User: The target is glutaredoxin 2 from Cyanobacteriota: MKLTLYSKPGCHLCEGLQEKLEQIHTIELEIRDITTREDWFQAYQYEIPVLYLEETMLPRPSPRSTVQQLESMLQKYMSSNA

The starting antibody Fv is: VH: QVQLQESGPGLVKPSETLSLTCTVSGFPVSKAPWHWVRQAPGKGLEWLGVIAKSGRTNYNTPFTSRLTISVDTSKNQFSLKLSSVTAADTAVYYCARQNGLALAHWGQGTLVTVSS VL: EIVLTQSPDFQSVTPKEKVTITCRASQSVLNFLHWYQQKPDQSPKLLIKHASTLLSGIPSRFSGSGSGTDFTLTINSLEAEDAATYYCQQHYDPPLTFGQGTKLEIK

Co-folded model of the target and the binder:
């Protein structure tokens, strides 16, 4: 299953979340820099970091979430979509 | 054509809550981000905050504890509440519609004076 | 927070002169910078979006240039009606910020 992270350079919360997600090897992670597309920027400029599992938007994780907590959350949503 | 009009009390006592409404005509309030900007007399423009189409808000740092921006889709309005006001909050208050990435439409502005 | 510094703060100018106003950002904002005109007792009016795109209905004597940190608004042949305060504004990263303004007066 593909996980998409909408992000922007200099977004501290985005960078922290990306670092943690990159440690989760059971998912395919795609990073989308919203500054490279105006439609992404208009949609997400006030919302980043934004996560999608396939086409489903996920809740924004707490900045204090651990890699284990993020993995557990993702497993829950992957089970529901499978 | 899009028109924005601010309304609310022109005089507010110190320590009370400043409350303004922006009435939008010619465009659904649910379809754009909406901003509040103020200008103290003789001073520059100060961005206060935005409410996104999702309902998420972003407030300028000095106002994070005092400012609330909200939307009423049934009246096609959005509003500003600024609590615990002082004389420093005396300003002309503007509402504005974001179109693309710029503030393309502005209300006329309404002067709010904070005085005993 | 991204600080925008305009120069000059104030300029007294003669009609027909070329006027240049600069805006410098404390970090790159790419081309996410906009220019507004505000005449006395009026609301700000959007002139230029995305550094260089002139809005419909704005006279062609206005132009904008720049990217990253350094931006310029140019009025190639000033007219009396251009007496106003001009603001740059970045939309790259919240909080959104304005420059301090540049007031143009007619000599």
């Amino acid at each position: 299953m593909k996980l998409t992270l909408y992000s922007k350079p200099g977004c501290h919360l985005c960078e922290g979340l990306q670092e943690k997600l990159e440690q989760i090897h059971t998912i395919e992670l795609e990073i989308r820099d919203i500054t490279t597309r105006e439609d992404w920027f208009q949609a997400y400029q006030y919302e980043i970091p934004v996560l999608y599992l396939e086409e489903t938007m996920l809740p924004r994780p707490s900045p204090r979430s651990t890699v284990q907590q993020l993995e557990s959350m993702l497993q829950k949503y992957m089970s529901s979509n499978a | 054509q899009v028109q924005l009009q601010e309304s609310g009390p022109g005089l507010v006592k110190p320590s009370e809550t400043l409350s303004l409404t922006c009435t939008v005509s010619g465009f659904p309030v649910s379809k754009a981000p909406w901003h509040w900007v103020r200008q103290a007399p003789g001073k520059g423009l100060e961005w206060l905050g935005v409410i996104a189409k999702s309902g998420r808000t972003n407030y300028n740092t000095p106002f994070t504890s005092r400012l609330t921006i909200s939307v009423d889709t049934s009246k096609n309005q959005f509003s500003l509440k600024l609590s615990s006001v002082t004389a420093a909050d005396t300003a002309v208050y503007y509402c504005a519609r974001q179109n693309g990435l710029a503030l393309a439409h502005w209300g006329q502005g309404t002067l709010v004076t904070v005085s005993s | 927070e991204i600080v925008l510094t305009q120069s000059p703060d104030f300029q007294s100018v003669t009609p027909k002169e070329k006027v240049t106003i600069t805006c410098r950002a404390s970090q790159s904002v790419l081309n996410f910078l906009h220019w507004y005109q505000q005449k006395p007792d009026q609301s700000p009016k959007l002139l230029i979006k995305h550094a260089s795109t002139l809005l419909s209905g704005i006279p062609s004597r206005f132009s904008g240039s720049g990217s990253g940190t350094d931006f310029t608004l140019t009025i190639n042949s000033l007219e009396a009606e251009d007496a106003a305060t001009y603001y740059c504004q970045q939309h790259y990263d919240p909080p959104l910020t304005f420059g301090q303004g540049t007031k143009l007066e007619i000599k």

Expert: Every structure and every verdict on binding here comes from prediction, not measurement.

User: I number each chain sequentially, marking heavy and light residues H: and L: and leaving the target's unprefixed. Is this binder improved by H:G100D?

Expert: It appears not; predicted binding worsens, so the start remains the reference, the best design so far. This CDR-H3 glycine only grazes Q42. With aspartate there, the complex cannot be modelled reliably, which leaves the cause unclear.

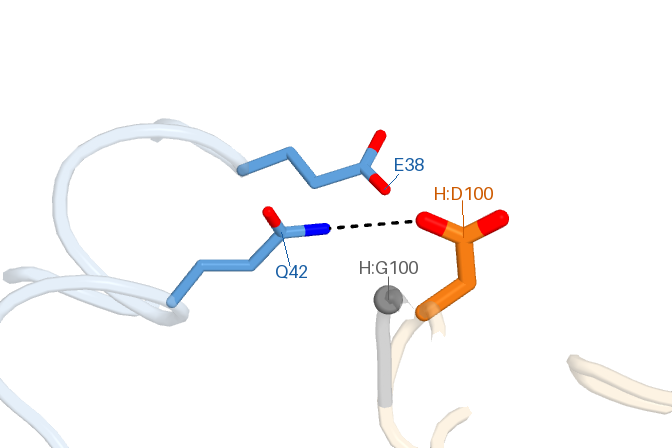
H:G100D near E38 and Q42, with the old side chain gray, the new one orange and target residues blue. Here and below, any dashes link polar atoms that lie close in one sampled model; the text goes by what most predictions agree on, which may be fewer bonds.

User: Following L:D93W, how does the binder compare with the reference?

Expert: It is predicted to bind far worse. L:D93 in CDR-L3 forms a salt bridge with K8, which a bulky, neutral tryptophan cannot make. The mutant has no dependable pose, but losing that charge pair is a plausible cause.

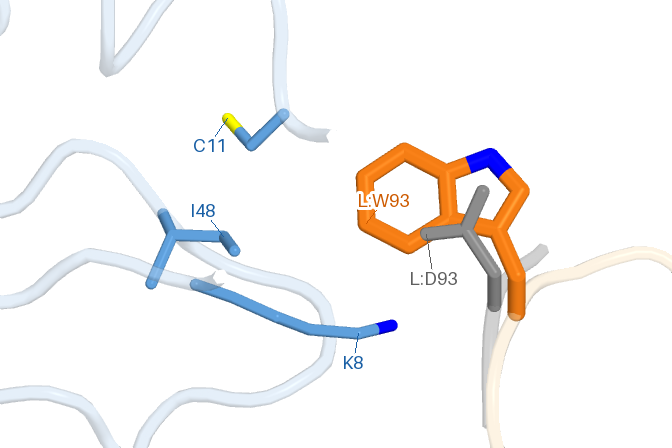
L:D93W with the target's K8, C11 and I48.

User: Does H:A104E disrupt association with the target?

Expert: No, predicted association is essentially unaffected. Neither alanine nor glutamate at this CDR-H3 position keeps a contact with the target, and the alanine stays.

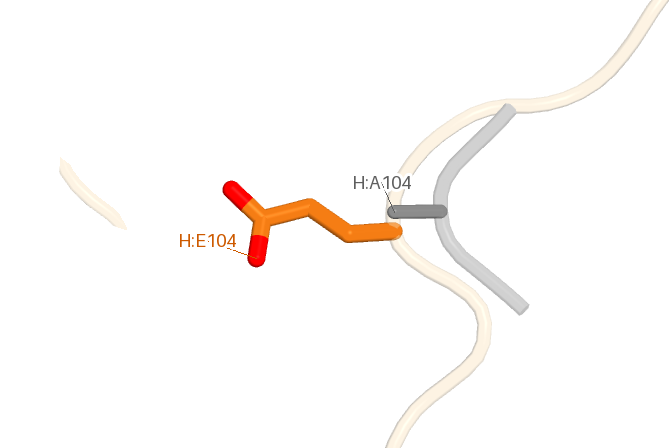
H:A104E, with no target residue close enough to draw.

User: Where does the mutant with H:L101Q and L:H91W stand?

Expert: Far behind the reference in predicted binding. H:L101 in CDR-H3 rests against F41, while L:H91 in CDR-L3 hydrogen-bonds to Q45 and Y46. Glutamine may weaken the hydrophobic contact and tryptophan may crowd the polar one, but the mutant's placement is uncertain and neither substitution can be singled out.

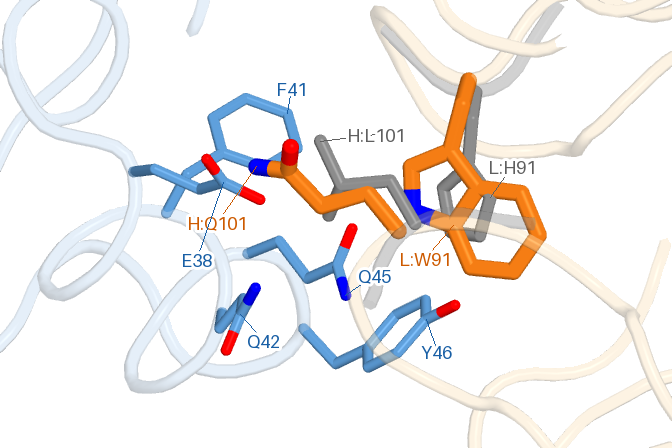
H:L101Q and L:H91W laid onto the reference pose, near F41, Q45 and Y46.

User: Is the binder improved by H:Q98E?

Expert: It appears so; predicted binding improves, and this mutant becomes the reference. Glutamine at this CDR-H3 position already lies against Y46 and hydrogen-bonds to it. Glutamate keeps both contacts and adds a hydrogen bond to Q45, perhaps because its carboxylate offers two acceptor oxygens in nearly the same shape. Elsewhere, the L:Y92 backbone gains a hydrogen bond to K8, and L:P94 loses touch with Y46.

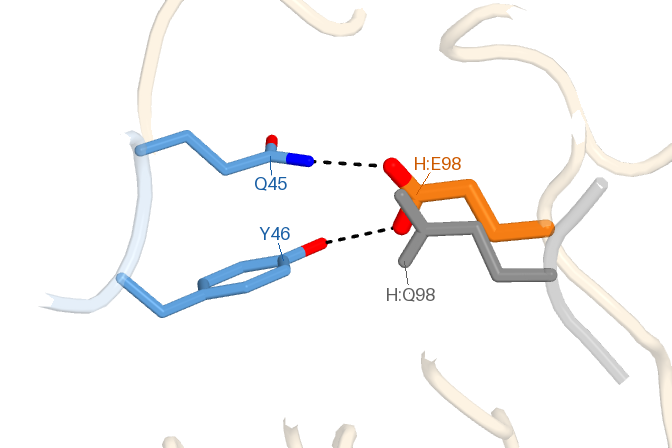
H:Q98E beside Q45 and Y46.

User: After H:L101F, how does binding compare?

Expert: It is predicted to be far worse. Both leucine and phenylalanine pack against the helical residues F41 and Q42, and L:P94 even regains Y46, so the contacts do not explain the drop. A rigid ring may simply fit this surface less well.

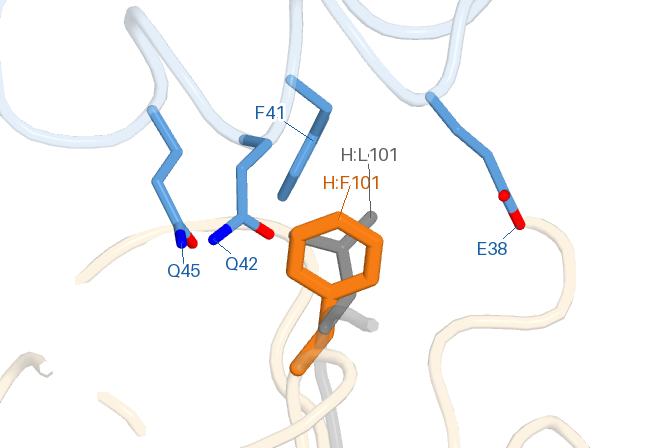
H:L101F among E38, F41, Q42 and Q45.

User: Do H:E98Q and L:Y92F together disrupt association?

Expert: Yes, predicted association is severely disrupted. Returning to glutamine gives up the hydrogen bond to Q45. In CDR-L3, phenylalanine keeps the backbone bond to K8 and adds packing against T35. Glutamine has already ranked below glutamate, so the reversion probably contributes; the cost of removing the tyrosine hydroxyl is unknown.

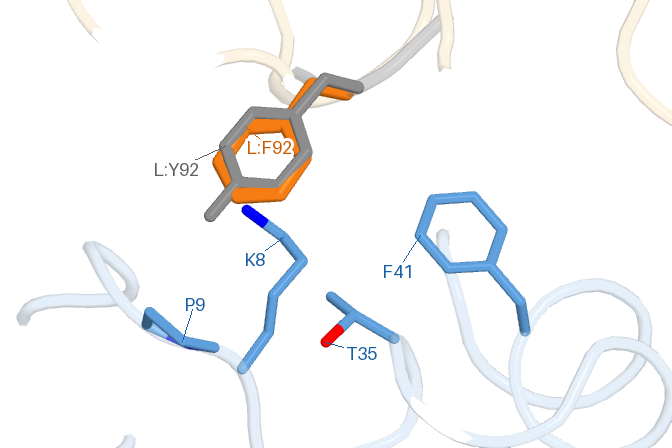
L:Y92F with K8, P9, T35 and F41.

User: Where does H:V50Y stand relative to the reference?

Expert: Far behind it, by prediction. The compact valine in CDR-H2 sits against Y46, and the mutant yields no trustworthy pose. A much larger side chain may take the space that the target's tyrosine needs.

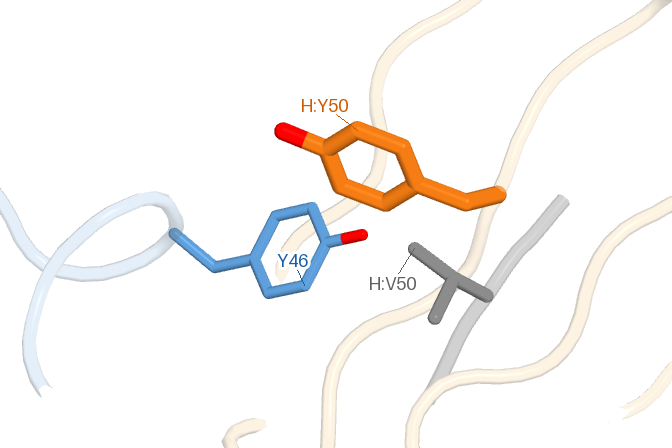
H:V50Y next to Y46.

User: Is the binder improved by L:F32W with L:Y92F?

Expert: It appears not; modelled binding worsens. Tryptophan in CDR-L1 touches T35 and F41 just as L:F32 does, while L:F92 again keeps its backbone bond to K8 and reaches T35. These contacts give no clear reason. Both mutants containing L:Y92F fall behind, but neither tests it alone.

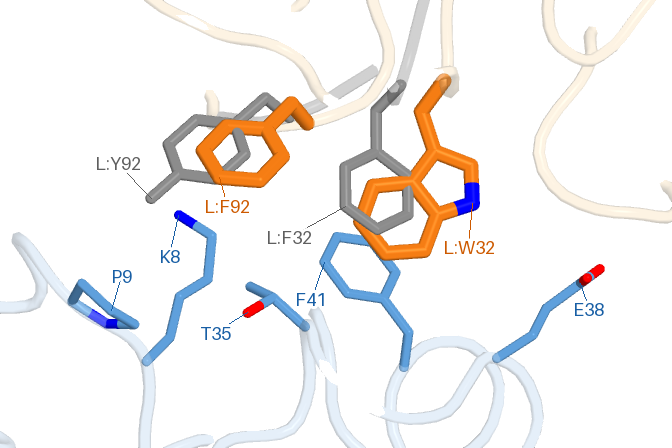
L:F32W and L:Y92F near K8, T35 and F41.

User: Following H:N58H, how does the binder compare?

Expert: It is predicted to bind better and becomes the reference. The asparagine in CDR-H2 makes no lasting contact, whereas histidine hydrogen-bonds to the backbone of Y46 and packs against that residue. Its ring seems to supply both reach and a polar group. L:P94 also recovers its contact with Y46.

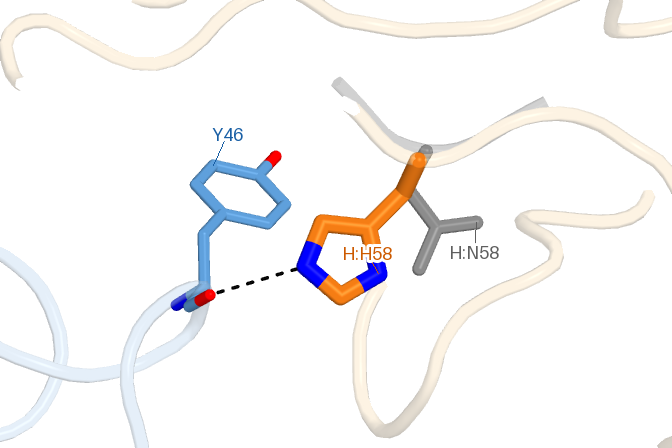
H:N58H beside Y46.

User: Does H:E98G disrupt association?

Expert: Yes, predicted association is much weaker. Glycine loses the hydrogen bonds to Q45 and Y46 along with the packing against Y46, and H:L101 loses Q42. This suggests that the glutamate side chain anchors CDR-H3 to the target.

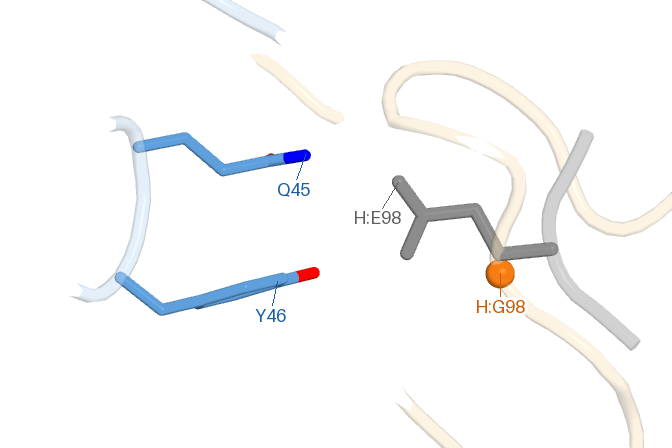
H:E98G with Q45 and Y46.

User: Where does H:L101M stand?

Expert: About level with the reference in predicted binding, so leucine stays. Methionine preserves the contacts with F41 and Q42 and also reaches E38, to no evident benefit. Set beside the phenylalanine result, this suggests a preference for a nonaromatic hydrophobic side chain that can adapt to the helix.

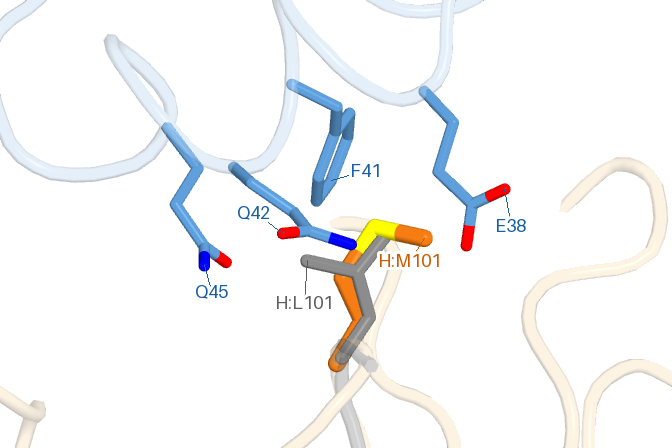
H:L101M among E38, F41, Q42 and Q45.

User: Is the binder improved by H:A104Q?

Expert: It appears not; predicted binding hardly changes. Like alanine and glutamate, glutamine finds no stable partner on the target, and it is not kept.

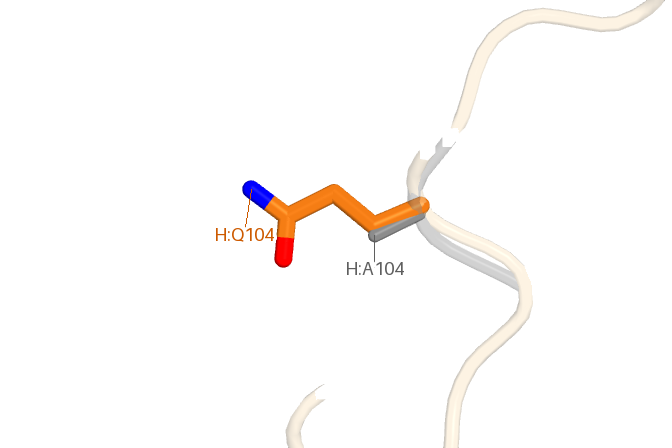
H:A104Q, with no target residue within drawing range.

User: With H:G100D and L:P94L together, how does binding compare?

Expert: It is predicted to be better, and both substitutions enter the reference. Where glycine only brushes E38 and Q42, aspartate hydrogen-bonds to Q42, though it brings a like charge near E38. Leucine in CDR-L3 packs against Y46, as proline does. Meanwhile, L:L30 and L:F32 lose T35, and L:Y92 loses a hydrogen bond to the P9 backbone.

Since H:G100D alone sets the starting design back, a better fit of leucine against Y46 is conceivable. However, the background has changed and L:P94L is not tested alone, so the gain belongs to the pair.

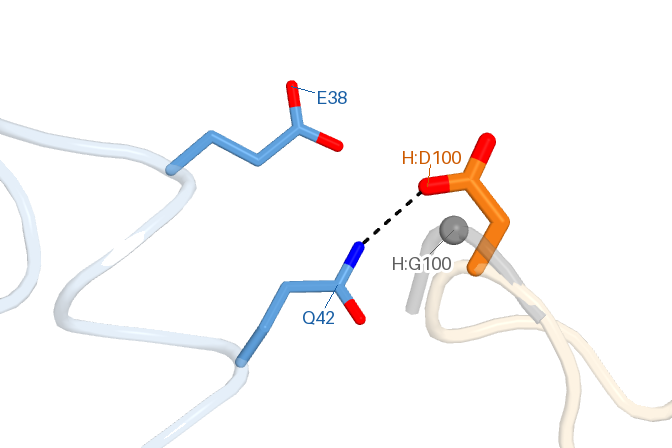
H:G100D beside E38 and Q42.

User: Does H:N99K disrupt association?

Expert: No, computed association is about the same, and asparagine stays. Neither residue at this CDR-H3 position holds on to the target. The neighboring H:D100 loses its hydrogen bond to Q42, which hints that this bond matters little.

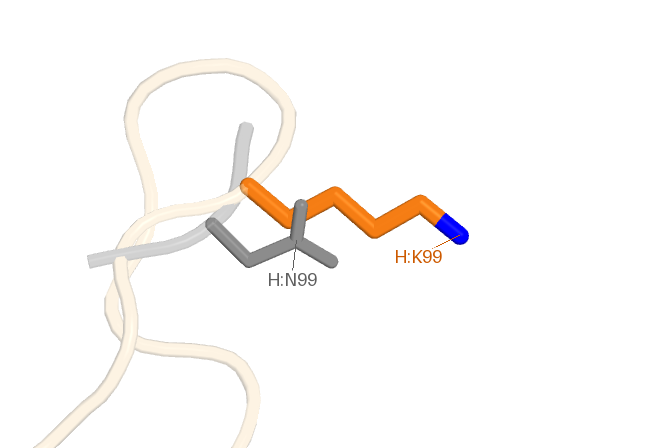
H:N99K, with no target residue near enough to show.

User: Where does H:A102P stand?

Expert: Level with the reference, by prediction, and it is not carried forward. Neither alanine nor proline here in CDR-H3 steadily engages the target. L:F32 regains T35 while H:L101 loses Q42, changes that may be minor or may cancel.

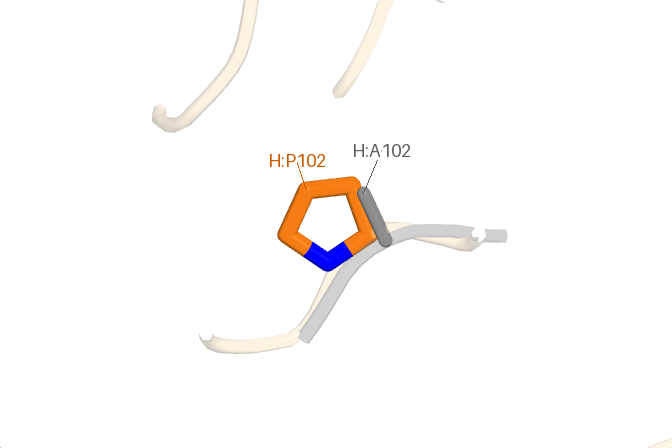
H:A102P, with no target residue close enough to appear.

User: Is the binder improved by H:D100L?

Expert: It appears not; predicted binding is similar, so aspartate remains. Leucine only skims E38 and Q42, giving up the hydrogen bond but also removing the charge near E38. Those effects may offset each other, and aspartate does not seem essential.

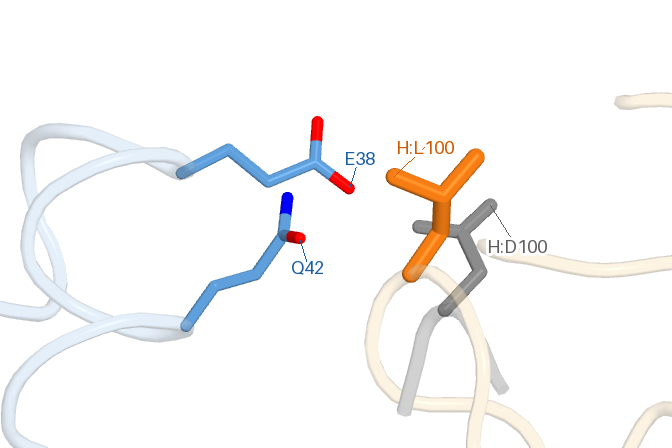
H:D100L near E38 and Q42.

User: Following H:D100G and L:H91N, how does the binder compare?

Expert: It is predicted to bind worse. Glycine loses the bond to Q42, and the shorter asparagine merely grazes F41 and Q45, where histidine hydrogen-bonds to Q45 and Y46. H:L101 gains contact with E38, while H:R56 stops packing against E47. Losing the histidine's bonds is a plausible cause, but the two substitutions are not separated.

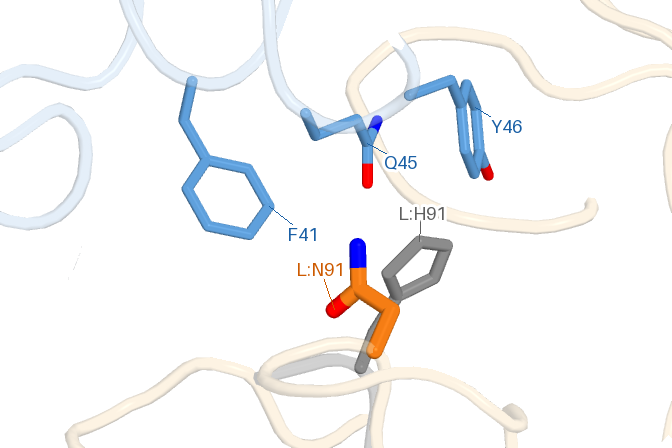
L:H91N with F41, Q45 and Y46.

User: Which design is best overall?

Expert: The one carrying H:N58H, H:Q98E, H:G100D and L:P94L, which has a confidently modelled interface and is predicted to bind far better than the start: VH: QVQLQESGPGLVKPSETLSLTCTVSGFPVSKAPWHWVRQAPGKGLEWLGVIAKSGRTHYNTPFTSRLTISVDTSKNQFSLKLSSVTAADTAVYYCARENDLALAHWGQGTLVTVSS VL: EIVLTQSPDFQSVTPKEKVTITCRASQSVLNFLHWYQQKPDQSPKLLIKHASTLLSGIPSRFSGSGSGTDFTLTINSLEAEDAATYYCQQHYDLPLTFGQGTKLEIK

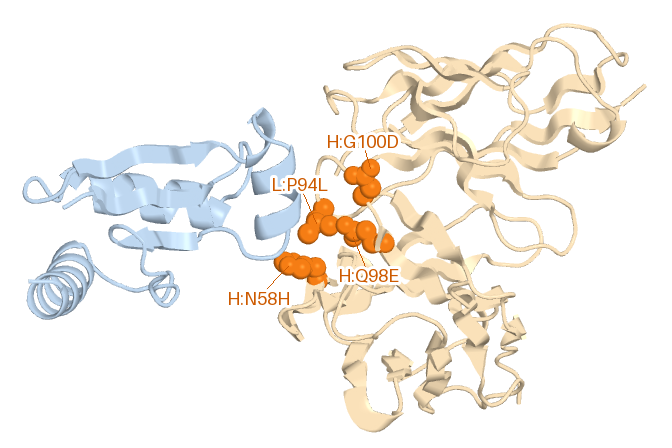
The final complex, with the target pale blue, the binder pale orange and side chains that differ from the start as orange spheres.

User: What does this target want from a binder?

Expert: The predictions chiefly favor surrounding the loop residue Y46. H:P33, H:V50, H:A52 and L:L94 supply small or aliphatic packing surfaces, H:H58 bonds to its backbone, and H:E98 and L:H91 each hydrogen-bond to both Q45 and Y46. Complementary charges flank this core: L:D93 pairs with K8, and H:R56 with E47, which also bonds to H:S54. On the helical surface, F41 is met by the aromatic L:F32 and by leucine or methionine at H:101, while L:Y92 lies against T35 and K8.

The predictions argue against large aromatics at H:50, H:101 and L:93, and against removing the H:98 side chain. Replacing L:H91 or L:Y92 also looks risky, though that evidence comes only from double mutants. The substitutions tried at H:99, H:102 and H:104 make no steady contact and bring no predicted gain.